The target is the molybdenum cofactor synthesis domain from Acidilobales.

Target sequence: MKAFALVITSDSVFKGVVNDEITPIVEKALEERGYQLVHRVVVPNDVYAIREAVADAASRADVVLVTGGTGLSPRDVSIEAVKLISSKELPGFGEVFRLKSLEQVGLNAMLSRASAFLVGSSLVFVTPGSPQAVRLALELILPVVDHALAQARGEPHRH

Starting minibinder sequence: MKDRAKYLFEMIEEVKENGTEENYANIVKNVYQITSSPAFEDSFTDEDREEAKSMYEKVIEKEQ

This is the structural model for those sequences.
């Protein structure tokens, strides 16, 4: 059974002035598929905090979901932070995410920098932080995640 | 390069001054999670960790 970690990047959730609406969504989606959320942390929108939290999460889980920090604001640094500790980028996740996001938000989809990365032997998916974006990301990730992990780990006996 | 611990404690003070008691309890818990984690060992002094722990313990006492 694959283990997931959640890293929420949000100054407002970290400050406790905005409620975490993301964790319940992730827990429900994982439970429905028989996956487990084994680690959850909230960090401010700081490159160092995000880098350290993701490295730790990747050591604990097979998959890390990083929510938030994908826009154009100077505070949107999640992609940059994860890229710094990654060995590969999987840009196809971001491409499919934006394609599907067009159906939900129109041309604003192009303003999202969602992507995915290999960190050690774990996959890290970086998504926008809205409930709608997280639900979409989970719909794209969960059907393929076992196959993607097997490939990332060099496991030859698929099918 | 700014003092990372100072930034977090300044956020706590901002919330204490401008937020609700619930907002304050939440940020103190979030800061404690980071400062008590081995993953962030090099980011904090023992004094930083003890201060965050002390704030956390006071929050938990009030919630009883």
């Amino acid at each position: 059974m694959k283990a997931f970690a959640l890293v929420i990047t949000s100054d407002s959730v970290f400050k406790g002035v905005v409620n975490d609406e993301i964790t319940p969504i992730v827990e429900k989606a994982l439970e429905e598929r028989g996956y487990q959320l084994v680690h959850r942390v909230v960090v401010p929108n700081d490159v160092y905090a995000i880098r350290e939290a993701v490295a730790d999460a990747a050591s604990r889980a097979d998959v890390v979901l990083v929510t938030g920090g994908t826009g154009l604001s100077p505070r949107d640094v999640s992609i940059e932070a994860v890229k710094l500790i990654s060995s590969k980028e999987l840009p196809g996740f971001g491409e499919v995410f934006r394609l599907k996001s067009l159906e939900q938000v129109g041309l604003n989809a192009m303003l999202s920098r969602a992507s995915a990365f290999l960190v050690g032997s774990s996959l890290v998916f970086v998504t926008p932080g809205s409930p709608q974006a997280v639900r979409l990301a989970l719909e794209l990730i969960l059907p393929v995640v076992d196959h993607a992990l097997a490939q990332a780990r060099g496991e030859p006996h698929r099918h | 390069m700014k003092d990372r611990a100072k930034y977090l404690f300044e956020m706590i003070e901002e919330v204490k001054e401008n937020g609700t008691e619930e907002n304050y309890a939440n940020i103190v818990k979030n800061v404690y999670q980071i400062t008590s984690s081995p993953a962030f060992e090099d980011s904090f002094t023992d004094e930083d960790r003890e201060e965050a722990k002390s704030m956390y313990e006071k929050v938990i006492e009030k919630e009883q």

All structures and changes in binding described here are computed predictions, not measurements.

The first variant makes the substitution N23Y in the binder's second helix, and in the prediction it comes out far behind the starting design, which remains the reference. Binder Asn23 hydrogen-bonds to the backbone of target Gly16 and rests against target Gly16 and Val17. With tyrosine, the model cannot place the binder reliably. The ring may be too bulky for a spot where a short amide reaches the backbone of a loop.

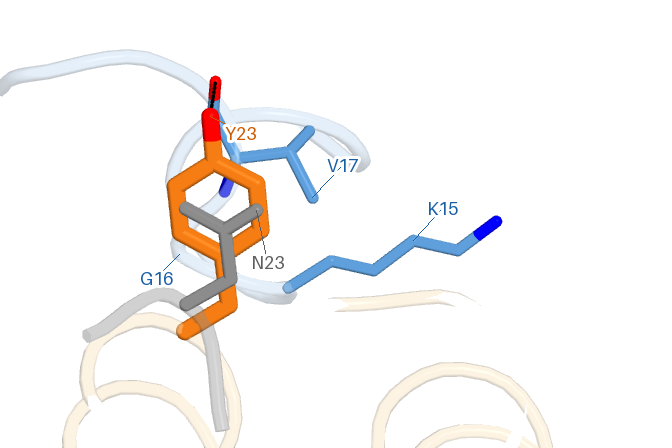
N23Y is shown with the old side chain in gray, the new one in orange, and target Lys15, Gly16 and Val17 in blue. The close-ups each come from a single predicted structure, whose polar contacts are dashed; some don't hold up in repeat predictions, and the text doesn't count them.

A39G, in the loop after the binder's second helix, is expected to help. Ala39 lies against target Asp56, whereas glycine only grazes Asp56 and Glu52. Meanwhile binder Ser37 gains a hydrogen bond to target Asp56, and binder Phe40 gains contact with target Ala49. Removing the methyl group may let the loop settle so that these neighbours fit better. This variant becomes the reference.

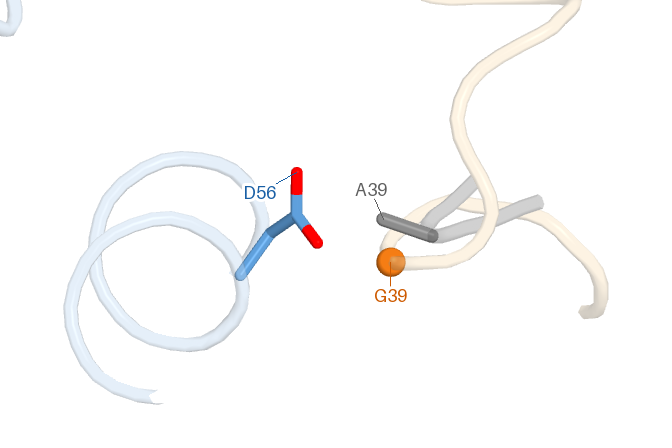
A39G is shown beside target Asp56.

With N23Q, the binder is much less likely to bind, by the model. Glutamine still touches target Gly16 and Val17, but the hydrogen bond to the Gly16 backbone disappears, as does the one from binder Asn26. The amide chemistry is unchanged, so the extra length probably disturbs how this part of the helix meets the target loop.

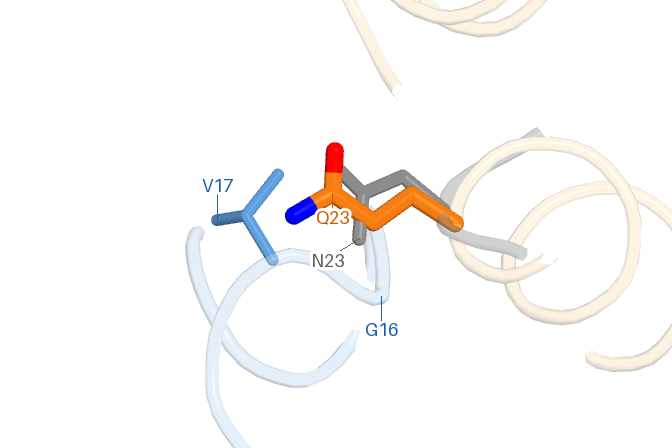
N23Q is shown with target Gly16 and Val17.

The next variant combines R4K in the first helix with N23D and N26D in the second, and it falls far behind in the prediction. In the reference, binder Arg4 forms a salt bridge with target Asp46, while binder Asn23 and Asn26 hydrogen-bond to the backbone of target Gly16. The variant yields no dependable bound structure. Aspartate cannot donate a hydrogen bond as asparagine does, which is a plausible cause, although the substitutions cannot be separated.

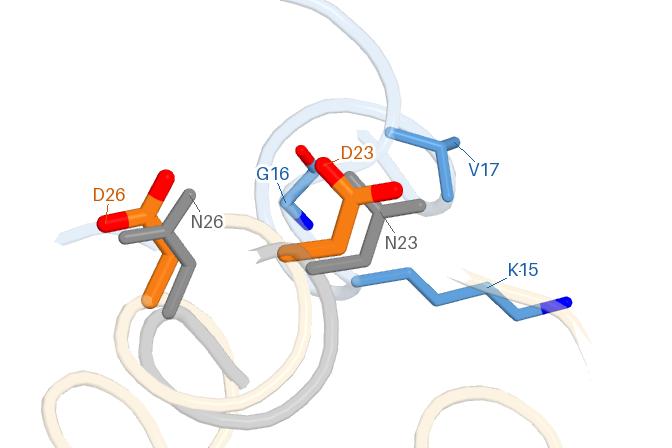
N23D and N26D are shown with target Lys15, Gly16 and Val17.

Together, Y7F, N23Q and G39A are expected to hurt greatly. Binder Phe7, in the first helix, picks up contact with target Pro44 and Asp46. However, binder positions 23 and 26 again lose their hydrogen bonds to target Gly16, and binder Ser37 loses its bond to target Asp56. Since N23Q is unfavorable alone and G39A undoes an earlier gain, this result says little about Phe7.

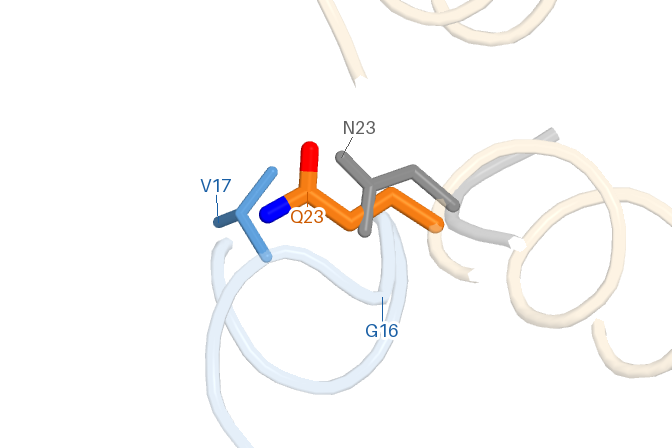
The N23Q substitution of this variant is shown with target Gly16 and Val17.

E14M, in the first helix, comes out behind in the prediction. Binder Glu14 forms a salt bridge with target Lys15, and methionine makes no lasting contact in its place. The likely cost is a charge pair given up with no hydrophobic packing in return.

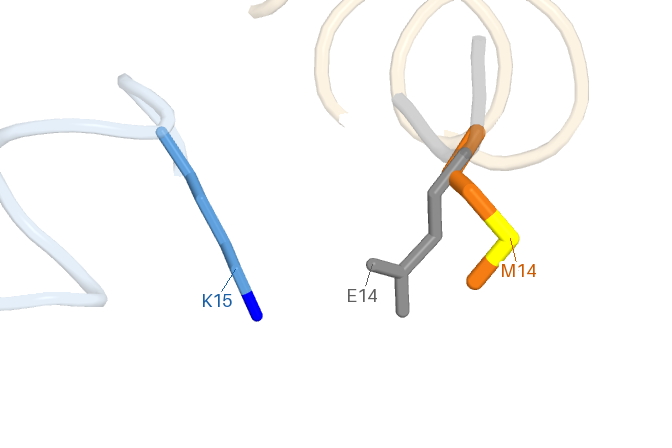
E14M is shown beside target Lys15.

A variant carrying L8Y, N23Q and N26V is more likely to bind, by the model. In the first helix, binder Tyr8 keeps the leucine's contact with target Phe14 and also reaches target Pro44. Binder Gln23 and Val26 lie against target Gly16 without hydrogen-bonding to it. The bonds from binder Asn30 to the target Val13 backbone and from binder Ser37 to target Asp56 also go.

Broader aromatic packing and a nonpolar side chain against the target loop may outweigh these losses. Gln23 may also cost less once position 26 has no hydrogen bond to disturb. No single substitution can take the credit, and all three enter the new reference.

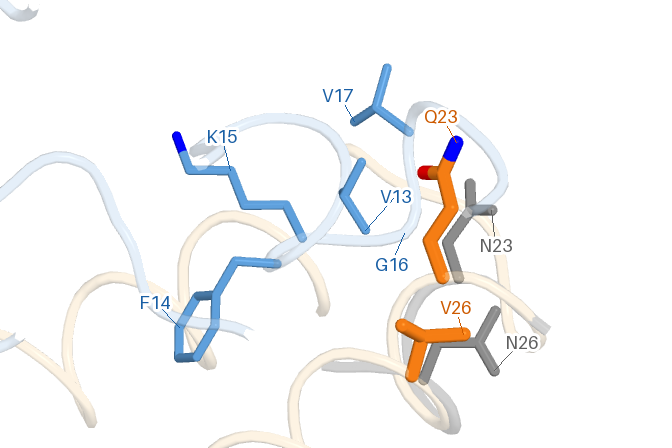
N23Q and N26V are shown with target Val13, Phe14, Lys15, Gly16 and Val17.

I27F, in the second helix, leaves the design far behind that reference in the prediction. Phenylalanine touches target Phe14 and Lys15 just as isoleucine does, but binder Met11 loses target Phe14, and binder Tyr7 loses the contacts it now has with target Pro44 and Asp46. The larger ring seems to crowd the first helix away from the target.

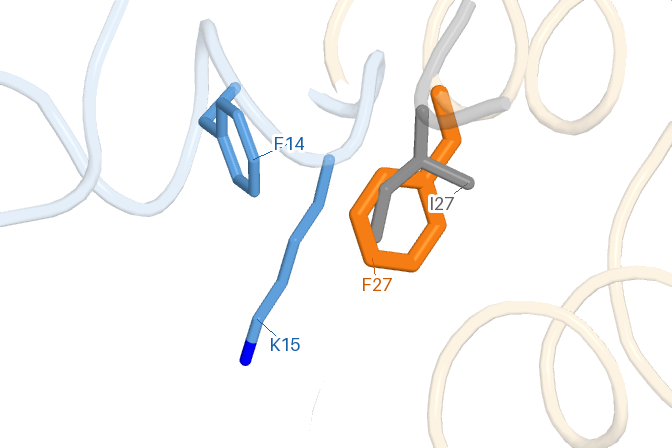
I27F is shown with target Phe14 and Lys15.

Farther along the second helix, I34L comes out about level in the prediction. Either side chain rests against target Phe14, which suggests that the position tolerates different branching at the same size and hydrophobicity. The reference keeps Ile34.

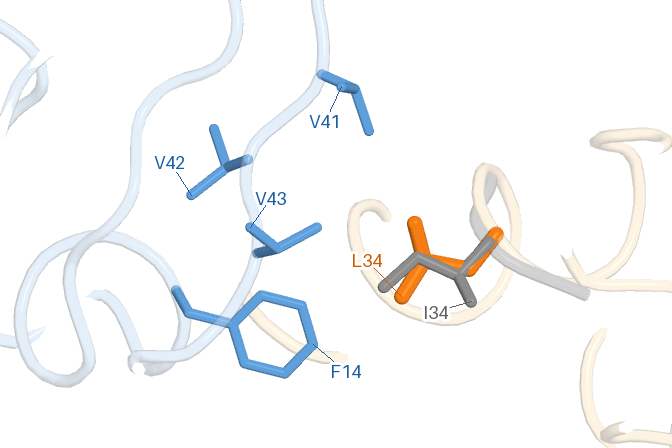
I34L is shown with target Phe14, Val41, Val42 and Val43.

Combining I27Y with K53L and I60K is expected to hurt a great deal. Binder Tyr27 still meets target Phe14 and Lys15, but the first helix loses contacts again: binder Tyr7 with target Asp46, binder Met11 with target Phe14, and the salt bridge from binder Glu14 to target Lys15. Positions 53 and 60, in the binder's third helix, stay off the interface. The resemblance to I27F points to crowding at position 27, though effects from the third helix cannot be excluded.

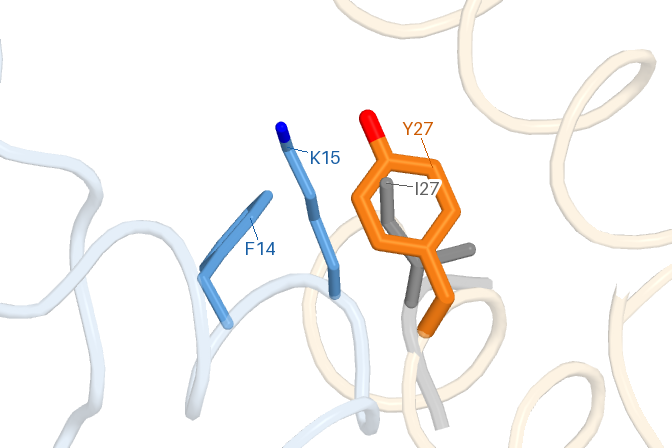
I27Y is shown with target Phe14 and Lys15.

By the model, I34Y makes binding much less likely. Binder Ile34 sits against target Phe14, whereas tyrosine leaves that ring to touch target Ala49 and hydrogen-bond to target Glu52. Binder Tyr7 also loses target Pro44. Given that leucine is tolerated, tyrosine is probably too long or too polar for the space beside Phe14, and its new hydrogen bond does not make up for that.

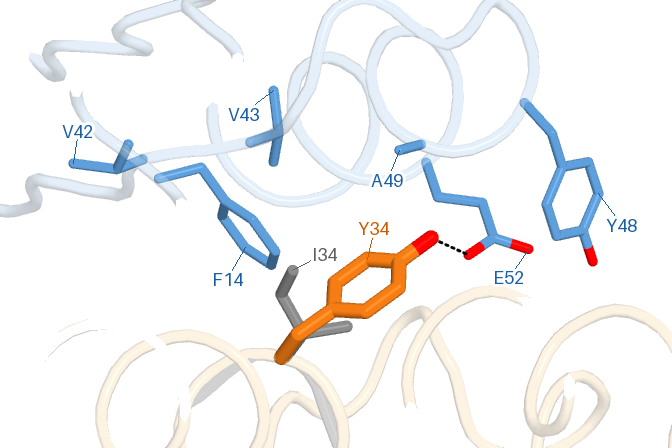
I34Y is shown with target residues including Phe14, Ala49 and Glu52.

The loop substitutions S37K, F40Y and S43L together come out far behind in the prediction. Binder Lys37 forms a salt bridge with target Asp56, which serine only brushes, but it also brings positive charge close to target Arg60. Binder Phe40 lies on target Ala49, Glu52 and Ala53, and Tyr40 adds hydrogen bonds to the backbone of those alanines. Binder Leu43 exchanges the serine's hydrogen bond to target Glu52 for contact with target Tyr48.

Elsewhere, binder Tyr7 and Tyr8 gain hydrogen bonds to target Arg75 and Asp46, respectively, while binder Tyr7 and Gln23 lose some packing. Charge repulsion, burial of a hydroxyl or loss of the serine's bond could each contribute. New polar contacts alone evidently do not ensure a better prediction.

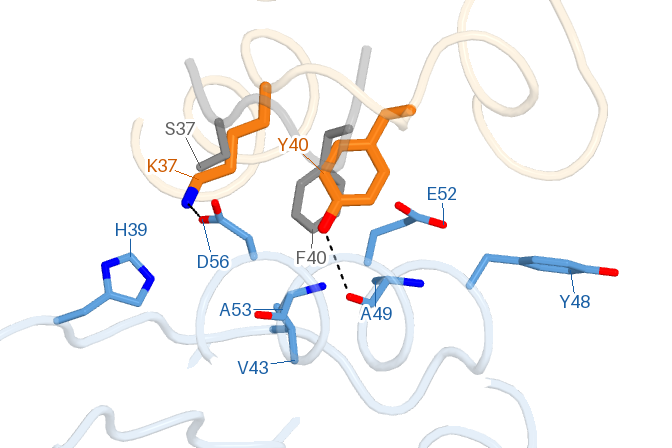
F40Y and S37K are shown with target residues including Ala49, Glu52, Ala53 and Asp56.

I27Q is expected to hurt severely. Glutamine preserves the isoleucine's contacts with target Phe14 and Lys15 and adds a hydrogen bond to the Phe14 backbone, so the contacts alone do not explain the result. One possibility is that stripping water from the amide costs more than the bond returns. Taken with the aromatic variants, this suggests that binder position 27 needs a side chain that is both compact and nonpolar.

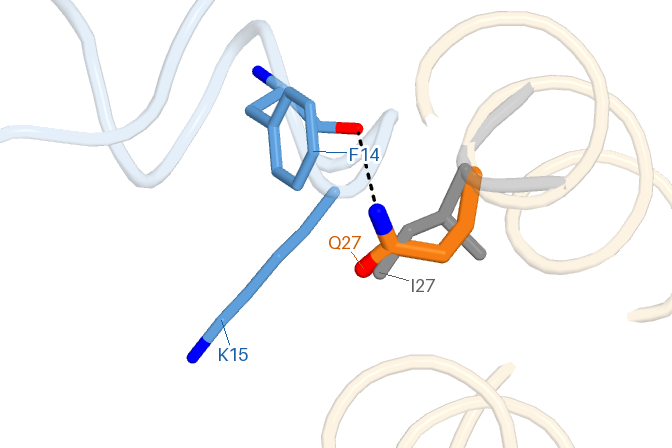
I27Q is shown with target Phe14 and Lys15.

Pairing Y7F with F40D puts the variant behind in the prediction. Binder Phe7 keeps target Pro44 and touches target Arg75 in place of Asp46. Binder Asp40 gives up the ring's packing against target Ala49, Glu52 and Ala53 and only skims target Tyr48. The binder appears to shift: its Arg4 and Tyr8 gain contact with target Asp46, while its Gln33 loses target Arg40 and Val41 and its Gln23 loses target Gly16. Replacing a hydrophobic ring with an acid near target Glu52 is a likely cause, but neither substitution is tested alone.

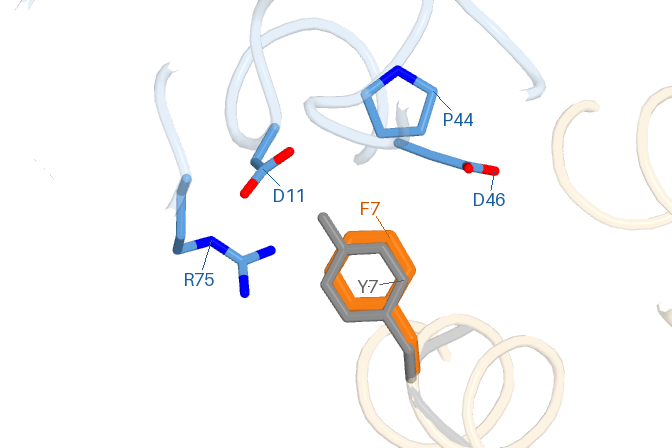
Y7F is shown with target Asp11, Pro44, Asp46 and Arg75, with the old binder laid onto the new pose.

T35A in the second helix and E41K in the following loop together come out ahead in the prediction. Neither position holds a stable contact with the target before or after, and the variant even loses the contacts of binder Ile34 with target Phe14 and of binder Phe40 with target Ala49. The contacts therefore do not explain the gain. Alanine may favor the helix, and lysine may suit the acidic surface around target Glu52 and Asp56 from a distance. Both substitutions are carried into the reference.

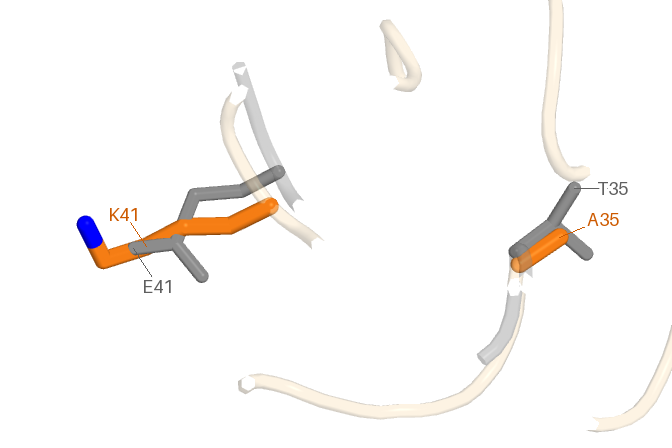
T35A and E41K are shown, with no target residue close enough to be drawn.

With R4A and D42P, binding is less likely, by the model. Alanine removes the salt bridge from binder Arg4 to target Asp46, along with its packing against target Tyr48. In the binder's loop, Pro42 loses the aspartate's faint contact with target Glu52, and neighbouring Ser43 loses its hydrogen bond to that residue. Binder Tyr7 and Met11 also lose some packing, although binder Ile34 and Phe40 regain theirs. The missing charge pair, a stiffer loop or both could be responsible.

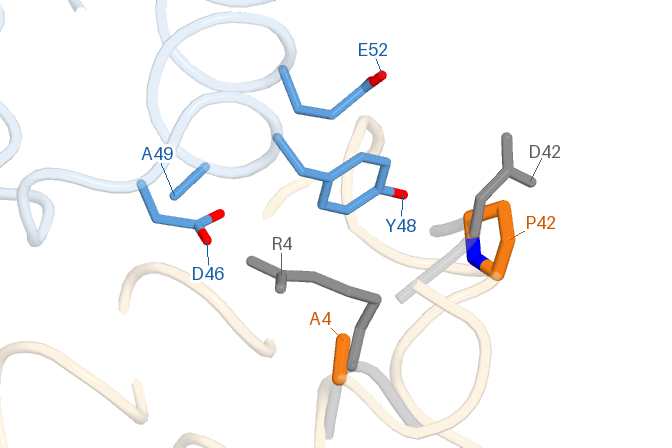
R4A and D42P are shown with target Asp46, Tyr48, Ala49 and Glu52.

The combination of Y7F, Q23S and N30Y is expected to hurt greatly. In the reference, binder Tyr7 meets target Pro44 and Asp46, and binder Gln23 meets target Gly16 and Val17. Binder Asn30, in the second helix, both touches target Phe14 and hydrogen-bonds to its backbone. The model finds no trustworthy placement for the variant. A large ring in place of that short amide could disrupt the fit, but the other substitutions may share the blame, and the reference stands.

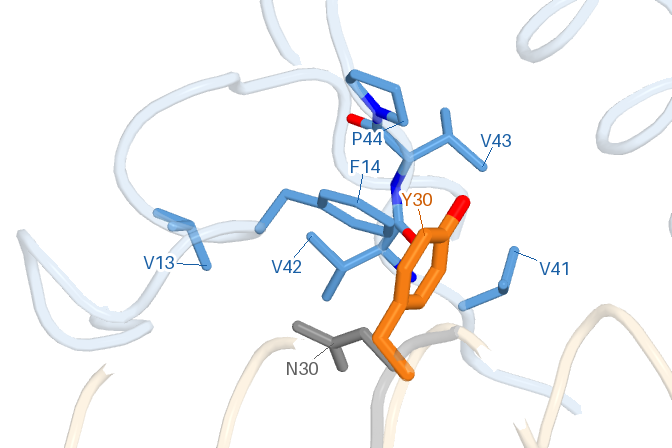
N30Y is shown with target residues including Val13, Phe14 and Pro44, with the variant laid onto the earlier design's pose.

The best design overall carries L8Y, N23Q, N26V, T35A, A39G and E41K. It comes out far ahead of the starting design in the prediction, and its interface is modelled with confidence.

Final sequence: MKDRAKYYFEMIEEVKENGTEEQYAVIVKNVYQIASSPGFKDSFTDEDREEAKSMYEKVIEKEQ

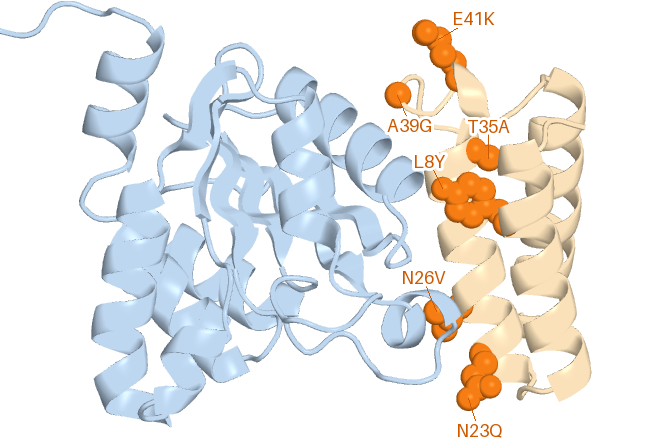
The whole final complex is shown with the target in pale blue, the binder in pale orange and the side chains that differ from the start as orange spheres.

The predictions favor a close, mostly nonpolar fit around target Phe14 and Lys15, supplied by binder Tyr8, Met11, Val15, Ile27 and Val31, with binder Tyr7, Tyr8 and Met11 covering target Pro44. Position 27 does best with isoleucine, and aromatic or polar replacements are best avoided. Position 34 accepts isoleucine or leucine but not tyrosine. Amides at binder positions 30 and 33 hydrogen-bond to the backbone of target Phe14 and Arg40. Against target Gly16, binder positions 23 and 26 are best treated as a pair: asparagine suits both, and Gln23 is favored only in the company of Val26 and Tyr8.

Around that patch, the predictions favor keeping binder Arg4 opposite target Asp46 and binder Ser43 within hydrogen-bonding reach of target Glu52, though the evidence comes from combined substitutions. Glutamate is preferred to methionine at binder position 14, even if its salt bridge is not among the final contacts. The binder's loop does best with Gly39 and with the hydrophobic ring of Phe40 against target Glu52 and Ala53, and binder Ala35 and Lys41 are favored jointly without direct contact. Above all, the predictions discourage trading a well-fitting nonpolar side chain for extra bulk or an extra hydrogen bond at binder positions 27 and 34.